A minibinder for a FadR/GntR family regulator

The starting design is a helical binder of 93 residues, modelled with its first and fourth helices lying against a mostly helical patch on a FadR/GntR family transcriptional regulator from Actinomycetes.

Target sequence: MYEPSIVDARGGRIPDTEDPITSQLVDLIVRTGIGGRLPTERNLAEELNVSRTLLRDRLTLLEALGVIQRRSGQGTFVQPLDANRLGNALDIGLQLTDHTTESLQSVRTALERQAAAEAAQRIDRLNVAKMQIAMDVIRESPSNAAVEQADFEFHAALMKASGNSSIVFFADALGVPLRRSFAERRKILERIPHQHELMIELHEAILNAVLAQNPTAAKESVDAHFDRYDAEVAALMLSETQTA

Starting binder sequence: SLEYPIRMGKRMVGYLKELGLEPLEGYLDDLVDALDTEDEDEIEEALDEVKEAAKEFIKTVDDGPDPELLEEIAQHYIDSADKMYRMFFEELR

The two are predicted to dock like this:
Amino acid sequence: MYEPSIVDARGGRIPDTEDPITSQLVDLIVRTGIGGRLPTERNLAEELNVSRTLLRDRLTLLEALGVIQRRSGQGTFVQPLDANRLGNALDIGLQLTDHTTESLQSVRTALERQAAAEAAQRIDRLNVAKMQIAMDVIRESPSNAAVEQADFEFHAALMKASGNSSIVFFADALGVPLRRSFAERRKILERIPHQHELMIELHEAILNAVLAQNPTAAKESVDAHFDRYDAEVAALMLSETQTA
Amino acid sequence: SLEYPIRMGKRMVGYLKELGLEPLEGYLDDLVDALDTEDEDEIEEALDEVKEAAKEFIKTVDDGPDPELLEEIAQHYIDSADKMYRMFFEELR
Repeated sequence: MYEPSIVDARGGRIPDTEDPITSQLVDLIVRTGIGGRLPTERNLAEELNVSRTLLRDRLTLLEALGVIQRRSGQGTFVQPLDANRLGNALDIGLQLTDHTTESLQSVRTALERQAAAEAAQRIDRLNVAKMQIAMDVIRESPSNAAVEQADFEFHAALMKASGNSSIVFFADALGVPLRRSFAERRKILERIPHQHELMIELHEAILNAVLAQNPTAAKESVDAHFDRYDAEVAALMLSETQTA
Repeated sequence: SLEYPIRMGKRMVGYLKELGLEPLEGYLDDLVDALDTEDEDEIEEALDEVKEAAKEFIKTVDDGPDPELLEEIAQHYIDSADKMYRMFFEELR
């Protein structure tokens, strides 16, 4: 059974896992497990009683999603979903639409807000240790490159400290389309007066709320963190448009 | 110039002491003494001794917190101290 893709702009239905062949292949992929090898395309086509062309179309979609990988001369293998692959698809798709960086950033903030609350509820000693060291580097390192890396590591460790692998996965995926926005914000942030002291203040508030095991304060600290940077960027840009 | 890696090294010693791994305390005290000398070779030697002691003693922990978790945390503190020390002294060379 072959149904043409109706993902195009003509308003047809989008293929999904409700397609019987796709559903059967997903069941097989799940039963096979990560690292497992699928039967050959010929054997699968015979078992499912479908044409090899239809089967290949469905396998190609699943391979594009990154849940299987064809290895030349060895067969087709199940692999874990890759957040970077989803992130690349988001990056391309968002460049084709009028979605703004600000709207995407607010989704990232919502994920980080929830991550902070969950981190405060469970204290992940390893990831809190990573946040603490990153904070120490932010506070004290004479190297701007080291401080920038520590800022990234602080937020990554916060996400992991939530213990919520779904938050981590989606935050990693969102990082790809946000990469250009982060580069532009870095240029602007370098021009904010007392940027280093601001960075220390805002990151300390988050870490302290997590260490105090106060989920409400953790959420508020994340919001304050991003709200304060947004306000400083807006004030700087307004100041620059008003001067001759 | 050596104030930053010395402060951070002492900070990592503090974190390692908070883990409560009593057999490490002598090695950690030696590292603090080495940091106070500001001598690259003494600091490197003392840090290497902390690394080796941590690997040995964490393997023998039977009581208390999860030993695999303690090993990861301790190794992270040690790796962080080592990274800061190496980066700083490599820039001086």

Helix 1 meets the target's Gln132, Ile133 and acidic Asp136 and Glu140, while helix 4 covers Arg125, Leu126, Ala129, Lys130 and Ile133. Throughout, residues numbered above 100 are the target's and the rest are the binder's. All structures and effects here are computed, not measured, and real binding may differ. Each mutant is built on the best design so far, the incumbent, and compared with it.

Do proline 65 to tyrosine, leucine 69 to tyrosine and glutamate 72 to isoleucine impair predicted binding? Pro65, in a loop, has no lasting target contact; on helix 4, Leu69 grazes Leu126 and Glu72 packs against it. Yes, predicted binding is greatly impaired. Neither tyrosine engages the target and Ile72 only brushes Leu126, so the added hydrophobic bulk apparently finds little to cover.

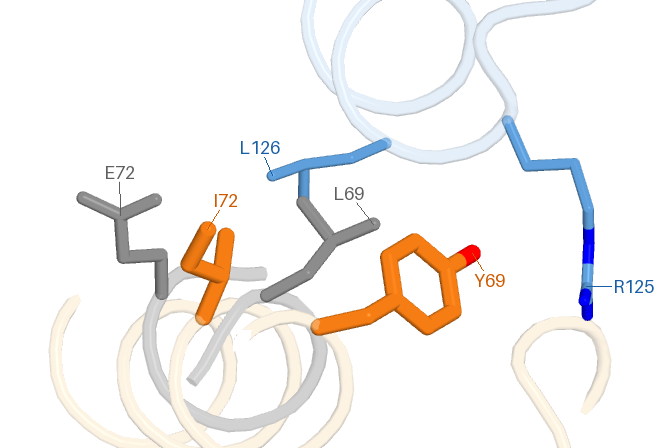
Glutamate 72 to isoleucine and leucine 69 to tyrosine near Arg125 and Leu126, with old side chains gray, new ones orange and target residues blue. Each close-up shows one of several predicted models, with close polar atoms joined by dashes; the text goes by what most predictions agree on, which may be fewer bonds.

How does a mutant with tyrosine 4 to aspartate, glutamate 72 to lysine and serine 80 to aspartate compare in predicted affinity? Tyr4 rests on Glu140, Ser141 and Pro142, Glu72 on Leu126, and Ser80 on Ile133. It falls far short of the incumbent, and cannot be placed reliably on the target. Aspartates facing acidic Glu140 and hydrophobic Ile133 are plausible liabilities, though neither is tested alone.

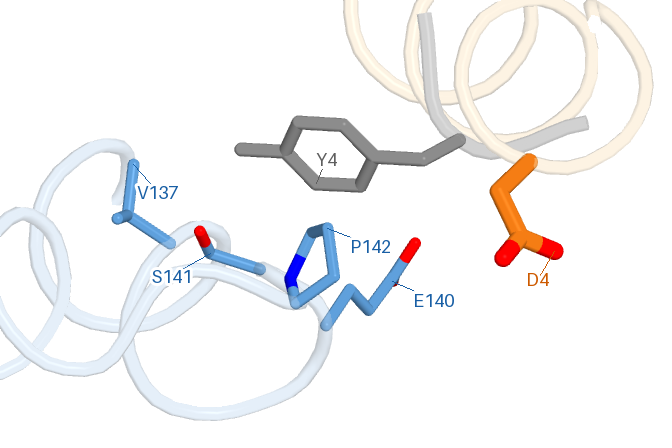
Tyrosine 4 to aspartate, laid onto the earlier pose near Val137, Glu140, Ser141 and Pro142.

After isoleucine 73 to glutamine, is the binder expected to bind more or less avidly? Ile73, on helix 4, packs against Arg125 and Leu126. Less avidly, the prediction suggests. Gln73 just skims Leu126, and Glu72 loses its hold there, although Met8 gains Val137. A polar amide is probably a poorer partner for the target's leucine.

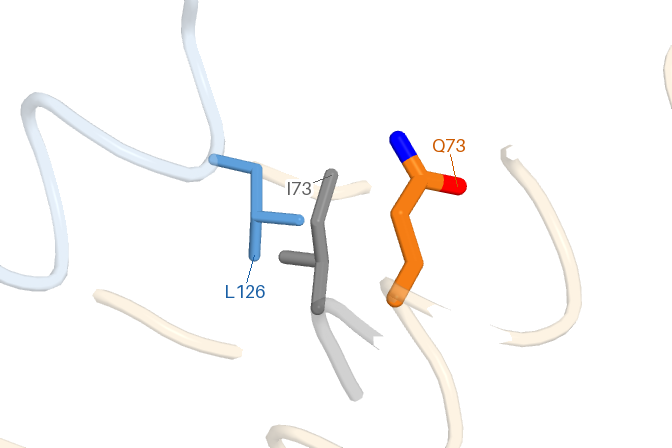
Isoleucine 73 to glutamine beside the target's Leu126.

Were the binder to carry tyrosine 4 to asparagine, tyrosine 15 to leucine and serine 80 to phenylalanine, how would it fare? Tyr4 covers Glu140 through Pro142, Tyr15 packs on Gln132 and hydrogen-bonds to Asp136, and Ser80 meets Ile133. It is predicted to fare much worse, with no dependable docked arrangement. Removing both helix 1 rings or crowding position 80 could be responsible.

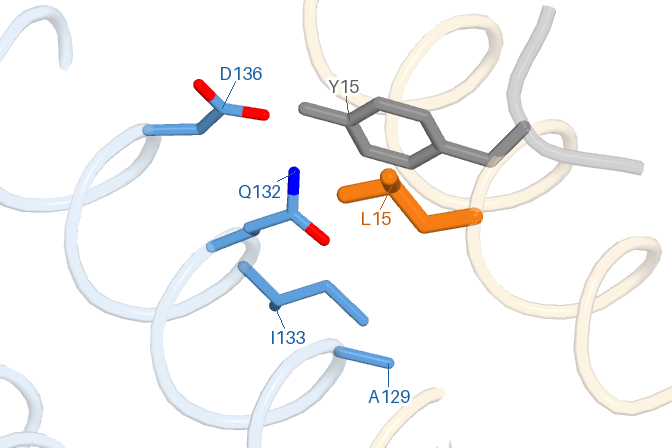
Tyrosine 15 to leucine, with the target's Ala129, Gln132, Ile133 and Asp136.

What follows for binding from proline 65 to isoleucine, glutamate 72 to tyrosine and isoleucine 73 to phenylalanine? Pro65 makes no regular contact, Glu72 lies on Leu126, and Ile73 on Arg125 and Leu126. Predicted binding is sharply reduced. Tyr72 keeps Leu126, but neither Ile65 nor Phe73 settles on the target. Position 73 may need the right shape as well as hydrophobicity, although the loop's proline is also gone.

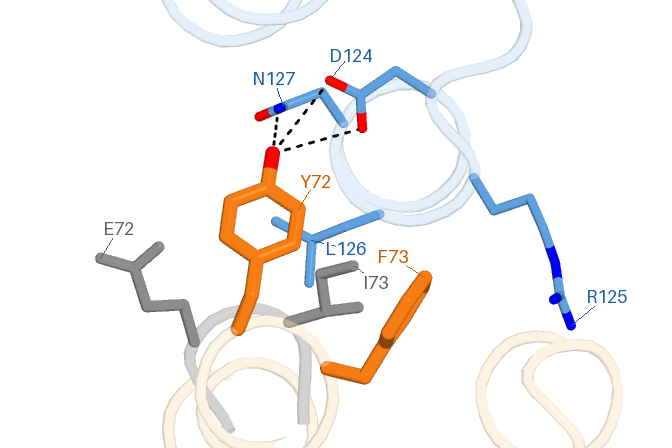
Glutamate 72 to tyrosine and isoleucine 73 to phenylalanine near Asp124, Arg125, Leu126 and Asn127.

Would a mutant with arginine 7 to alanine, methionine 8 to phenylalanine and tyrosine 15 to leucine be preferred? On helix 1, Arg7 forms a salt bridge with Glu140, Met8 packs on Asp136, and Tyr15 meets Gln132 and hydrogen-bonds to Asp136. No, the incumbent is predicted to bind far better. Phe8 adds Val137, Leu15 lies on Gln132 and Ile133, and Leu19 reaches Ala129, but the salt bridge and hydrogen bond vanish. Extra packing seemingly cannot repay the combined loss along this acidic stretch.

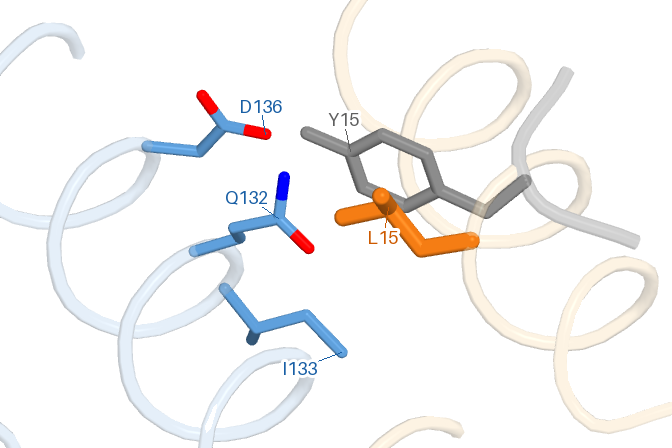
Tyrosine 15 to leucine beside Gln132, Ile133 and Asp136.

Does tyrosine 15 to glutamate, by itself, impair modelled binding? Tyr15 leans on Gln132 and hydrogen-bonds to Asp136. Yes, the computed loss is large. Glu15 packs on Ile133 but brings its negative charge close to Asp136, and Glu72 slips off Leu126. Repulsion between the two carboxylates is the likeliest cause.

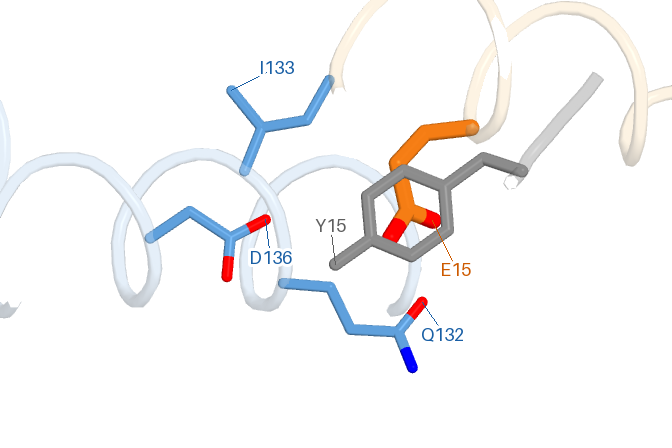
Tyrosine 15 to glutamate beside Gln132, Ile133 and Asp136.

How does glutamate 3 to aspartate compare with the incumbent in expected affinity? Glu3, near the start of helix 1, has no persistent target contact. The mutant outperforms it in the prediction and becomes the incumbent. Asp3 also stays clear of the target, while Met8 gains Val137 and Glu72 loses Leu126. The same shifts accompanied the unfavorable Gln73, so the contacts do not explain this gain.

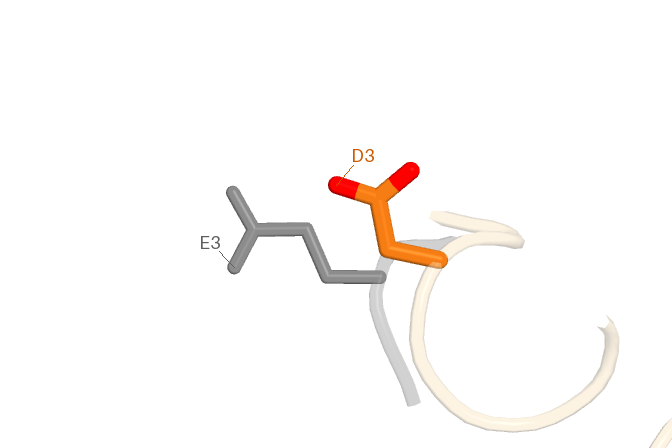
Glutamate 3 to aspartate, with no target residue close enough to draw.

After glutamate 18 to glycine, lysine 83 to leucine and phenylalanine 89 to glutamate, is binding more or less avid? Glu18, on helix 1, hydrogen-bonds to Arg125 through backbone; on helix 4, Lys83 packs on Ile133 and pairs with Glu153, while Phe89 is uninvolved. Apparently neither: predicted binding is about unchanged, and the edits are dropped. Gly18 keeps the backbone bond, Glu89 stays uninvolved, and Leu83 merely grazes Ile133. The Glu153 salt bridge thus looks dispensable.

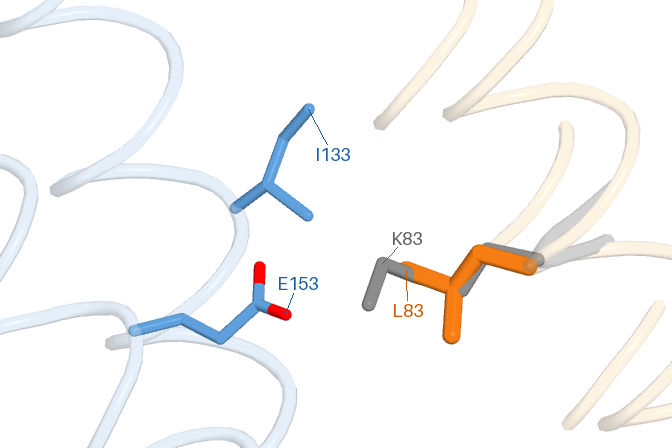
Lysine 83 to leucine near the target's Ile133 and Glu153.

Were the binder to carry tyrosine 4 to serine, how would it fare? Tyr4 lies across Glu140 and the loop residues Ser141 and Pro142. Worse than the incumbent, by prediction. Ser4 hydrogen-bonds to Glu140, and Glu72 regains Leu126 and pairs with Lys130, but the loop packing is lost and Met8 leaves Val137. A small hydroxyl group probably cannot replace a broad ring, which fits the results with aspartate and asparagine here.

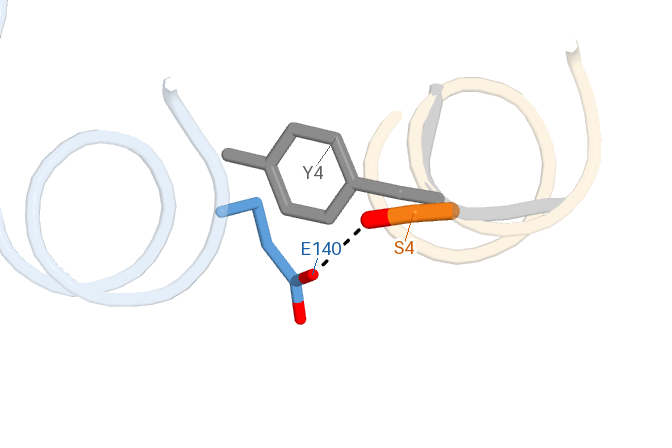
Tyrosine 4 to serine beside the target's Glu140.

What is the binding consequence of threonine 60 to glycine, histidine 76 to phenylalanine and serine 80 to threonine? Thr60, on helix 3, has no regular contact; on helix 4, His76 packs on Leu126 and Lys130, and Ser80 now only brushes Ile133. Predicted binding is enhanced, and all three edits join Asp3 in the incumbent. Phe76 covers Leu126, Ala129, Lys130 and Ile133, while Gly60 and Thr80 add no contacts. A nonpolar ring plausibly suits this largely hydrophobic surface, though this mutant cannot assign the credit.

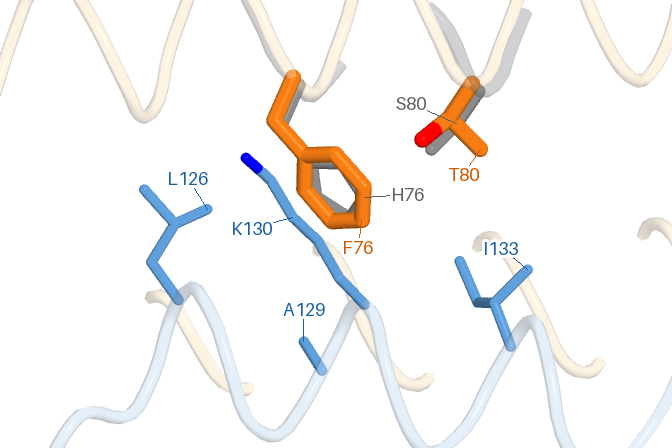
Histidine 76 to phenylalanine and serine 80 to threonine, with Leu126, Ala129, Lys130 and Ile133.

Would methionine 8 to leucine be preferred for engaging the target? Met8 now packs on Asp136 and Glu140. No, neither version is predicted to bind appreciably better, so methionine stays. Leu8 keeps Asp136 and trades Glu140 for Val137, apparently an even exchange between similarly sized nonpolar side chains.

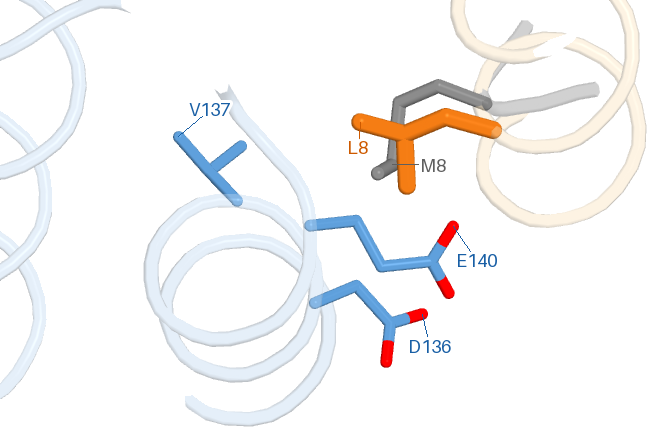
Methionine 8 to leucine beside Asp136, Val137 and Glu140.

Do arginine 7 to tyrosine, tyrosine 15 to leucine and glutamate 18 to tyrosine impair expected binding? Arg7 pairs with Glu140; Tyr15 covers Gln132, Ile133 and Asp136, hydrogen-bonding to the last; Glu18 skims Arg125 and Gln132. Yes, predicted binding is impaired. Tyr7 packs on Glu140 without a salt bridge, Leu15 keeps Gln132 and Ile133 but loses Asp136, and Tyr18 packs on Arg125 with a backbone hydrogen bond. As with Ala7 and Leu15 earlier, giving up both polar links may be the cost.

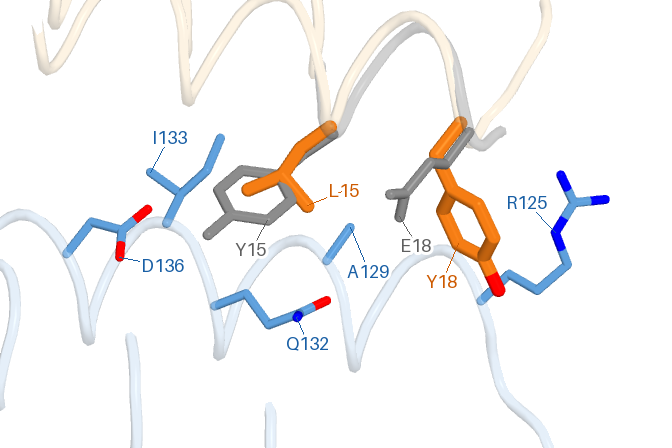
Tyrosine 15 to leucine and glutamate 18 to tyrosine, with Arg125, Ala129, Gln132, Ile133 and Asp136.

How does a mutant with methionine 12 to phenylalanine, glutamate 72 to lysine and lysine 83 to arginine compare? Met12, on helix 1, and Lys83 both pack on Ile133; Lys83 also pairs with Glu153, and Glu72 grazes Leu126. It closely matches the incumbent in predicted affinity and is not kept. Each replacement repeats its predecessor's contacts. Positions 12 and 83 retain their chemistry, and position 72 is probably too peripheral for its charge to matter much.

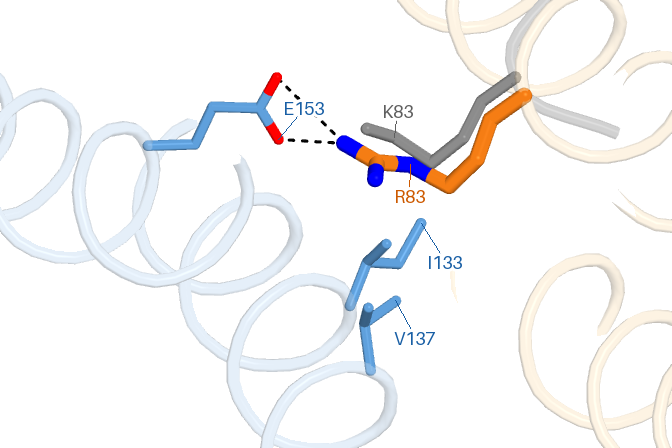
Lysine 83 to arginine near Ile133, Val137 and Glu153.

After tyrosine 15 to threonine, is binding expected to be more or less avid? Tyr15 spans Gln132, Ile133 and Asp136, with its hydrogen bond to Asp136. Neither, it seems: predicted binding holds level, and tyrosine stays. Thr15 packs on Ala129 and Ile133, and Thr80 settles onto Ile133, perhaps compensating. Neither ring nor hydrogen bond appears essential in this design, which suggests that the Leu15 mutants may owe their losses partly to their other edits.

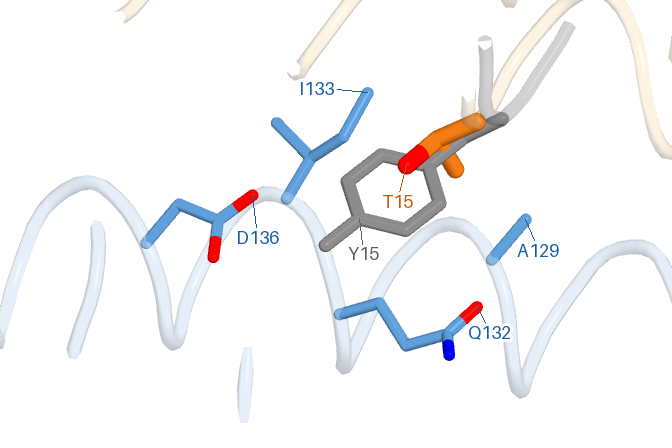
Tyrosine 15 to threonine among Ala129, Gln132, Ile133 and Asp136.

Were the binder to carry phenylalanine 76 to asparagine, how would it fare? Phe76 spreads over Leu126, Ala129, Lys130 and Ile133. It is predicted to fare worse. Asn76 reaches only Leu126 and Lys130, as histidine did, and the loss comes even though Arg11 is no longer close to the like-charged Arg139. This single edit supports the inference that nonpolar coverage from position 76 matters.

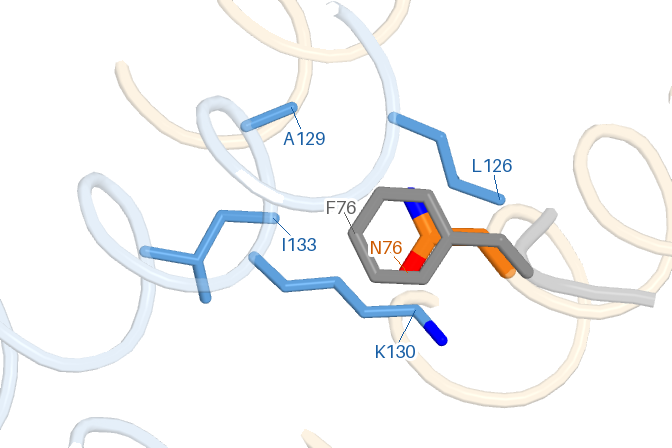
Phenylalanine 76 to asparagine facing Leu126, Ala129, Lys130 and Ile133.

What does threonine 80 to lysine do to binding? Thr80 touches Ile133 only lightly. Predicted binding is reduced. Lys80 packs on Ile133 and forms a salt bridge with Glu153, and Glu72, Ile73 and Tyr77 gain packing. However, Leu19 leaves Arg125 and Leu126, and Lys83 leaves Ile133. The long side chain may shift how the helices sit, costing more than its salt bridge earns.

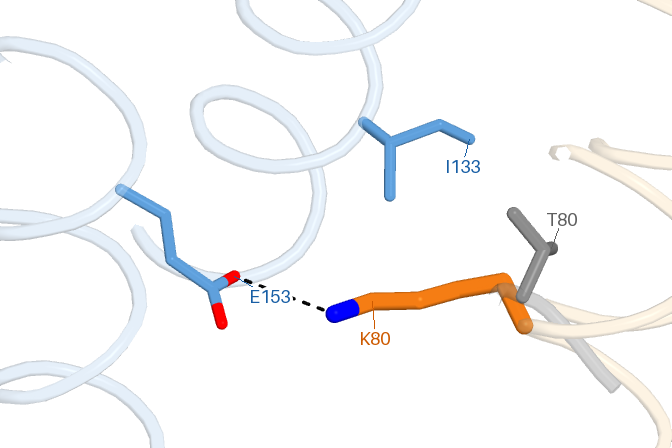
Threonine 80 to lysine near Ile133 and Glu153.

Would methionine 8 to serine, aspartate 66 to asparagine and lysine 83 to leucine be preferred? Met8 packs on Asp136 and Glu140, Asp66 sits in a loop without lasting target contact, and Lys83 meets Ile133 and pairs with Glu153. No, predicted binding is about equal, and the incumbent stands. Ser8 hydrogen-bonds to Asp136 while Tyr15 loses that bond, Leu83 packs on Val137, Thr80 gains Ile133, and Asn66 remains uninvolved. The exchanges seem to balance.

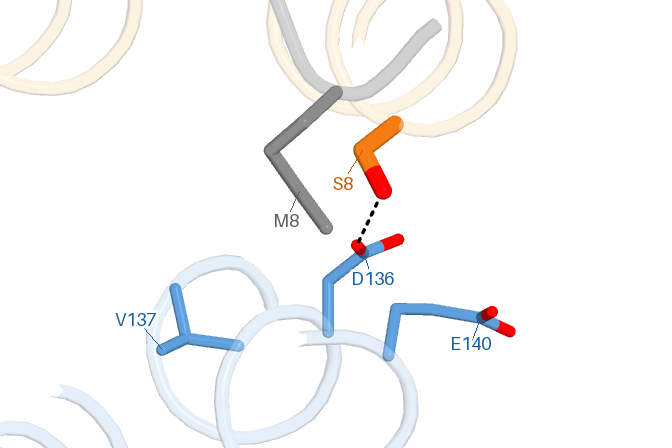
Methionine 8 to serine beside Asp136, Val137 and Glu140.

The best design carries glutamate 3 to aspartate, threonine 60 to glycine, histidine 76 to phenylalanine and serine 80 to threonine. It is predicted to bind far better than the start, with a confidently modelled interface.

Final binder sequence: SLDYPIRMGKRMVGYLKELGLEPLEGYLDDLVDALDTEDEDEIEEALDEVKEAAKEFIKGVDDGPDPELLEEIAQFYIDTADKMYRMFFEELR

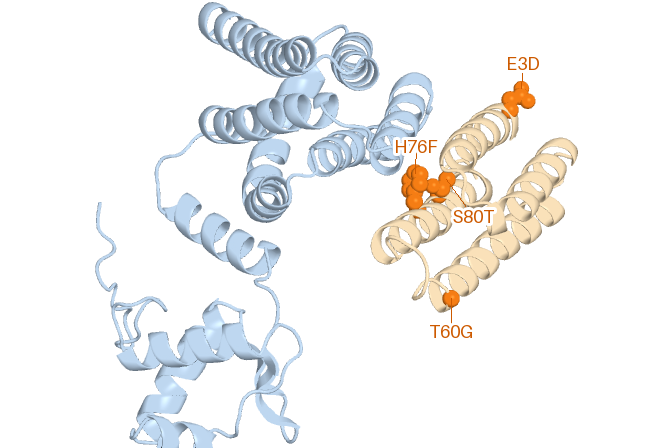
The final complex, with the target pale blue, the binder pale orange and side chains that differ from the start as orange spheres.

The predictions favor nonpolar cover for the target's Leu126, Ala129 and Ile133: phenylalanine at binder position 76 and isoleucine at 73, supported by Leu19 and a hydrophobic residue at 12. They favor tyrosine at 4 over the Ser141 and Pro142 loop, and positive charge toward Asp136 and Glu140 from Arg7 and Arg11, although Arg7 was never edited alone and Arg11 never at all. Position 80 does best with small, neutral serine or threonine, and Asp3 is favored for reasons the contacts leave unclear.

Positions 8 and 83 look permissive, and position 15 accepts tyrosine or threonine. The predictions argue against an acid at 15 beside Asp136, small polar residues at 4 or 76, glutamine at 73 and lysine at 80, and less directly against crowding aromatic rings into positions 69, 72 and 73.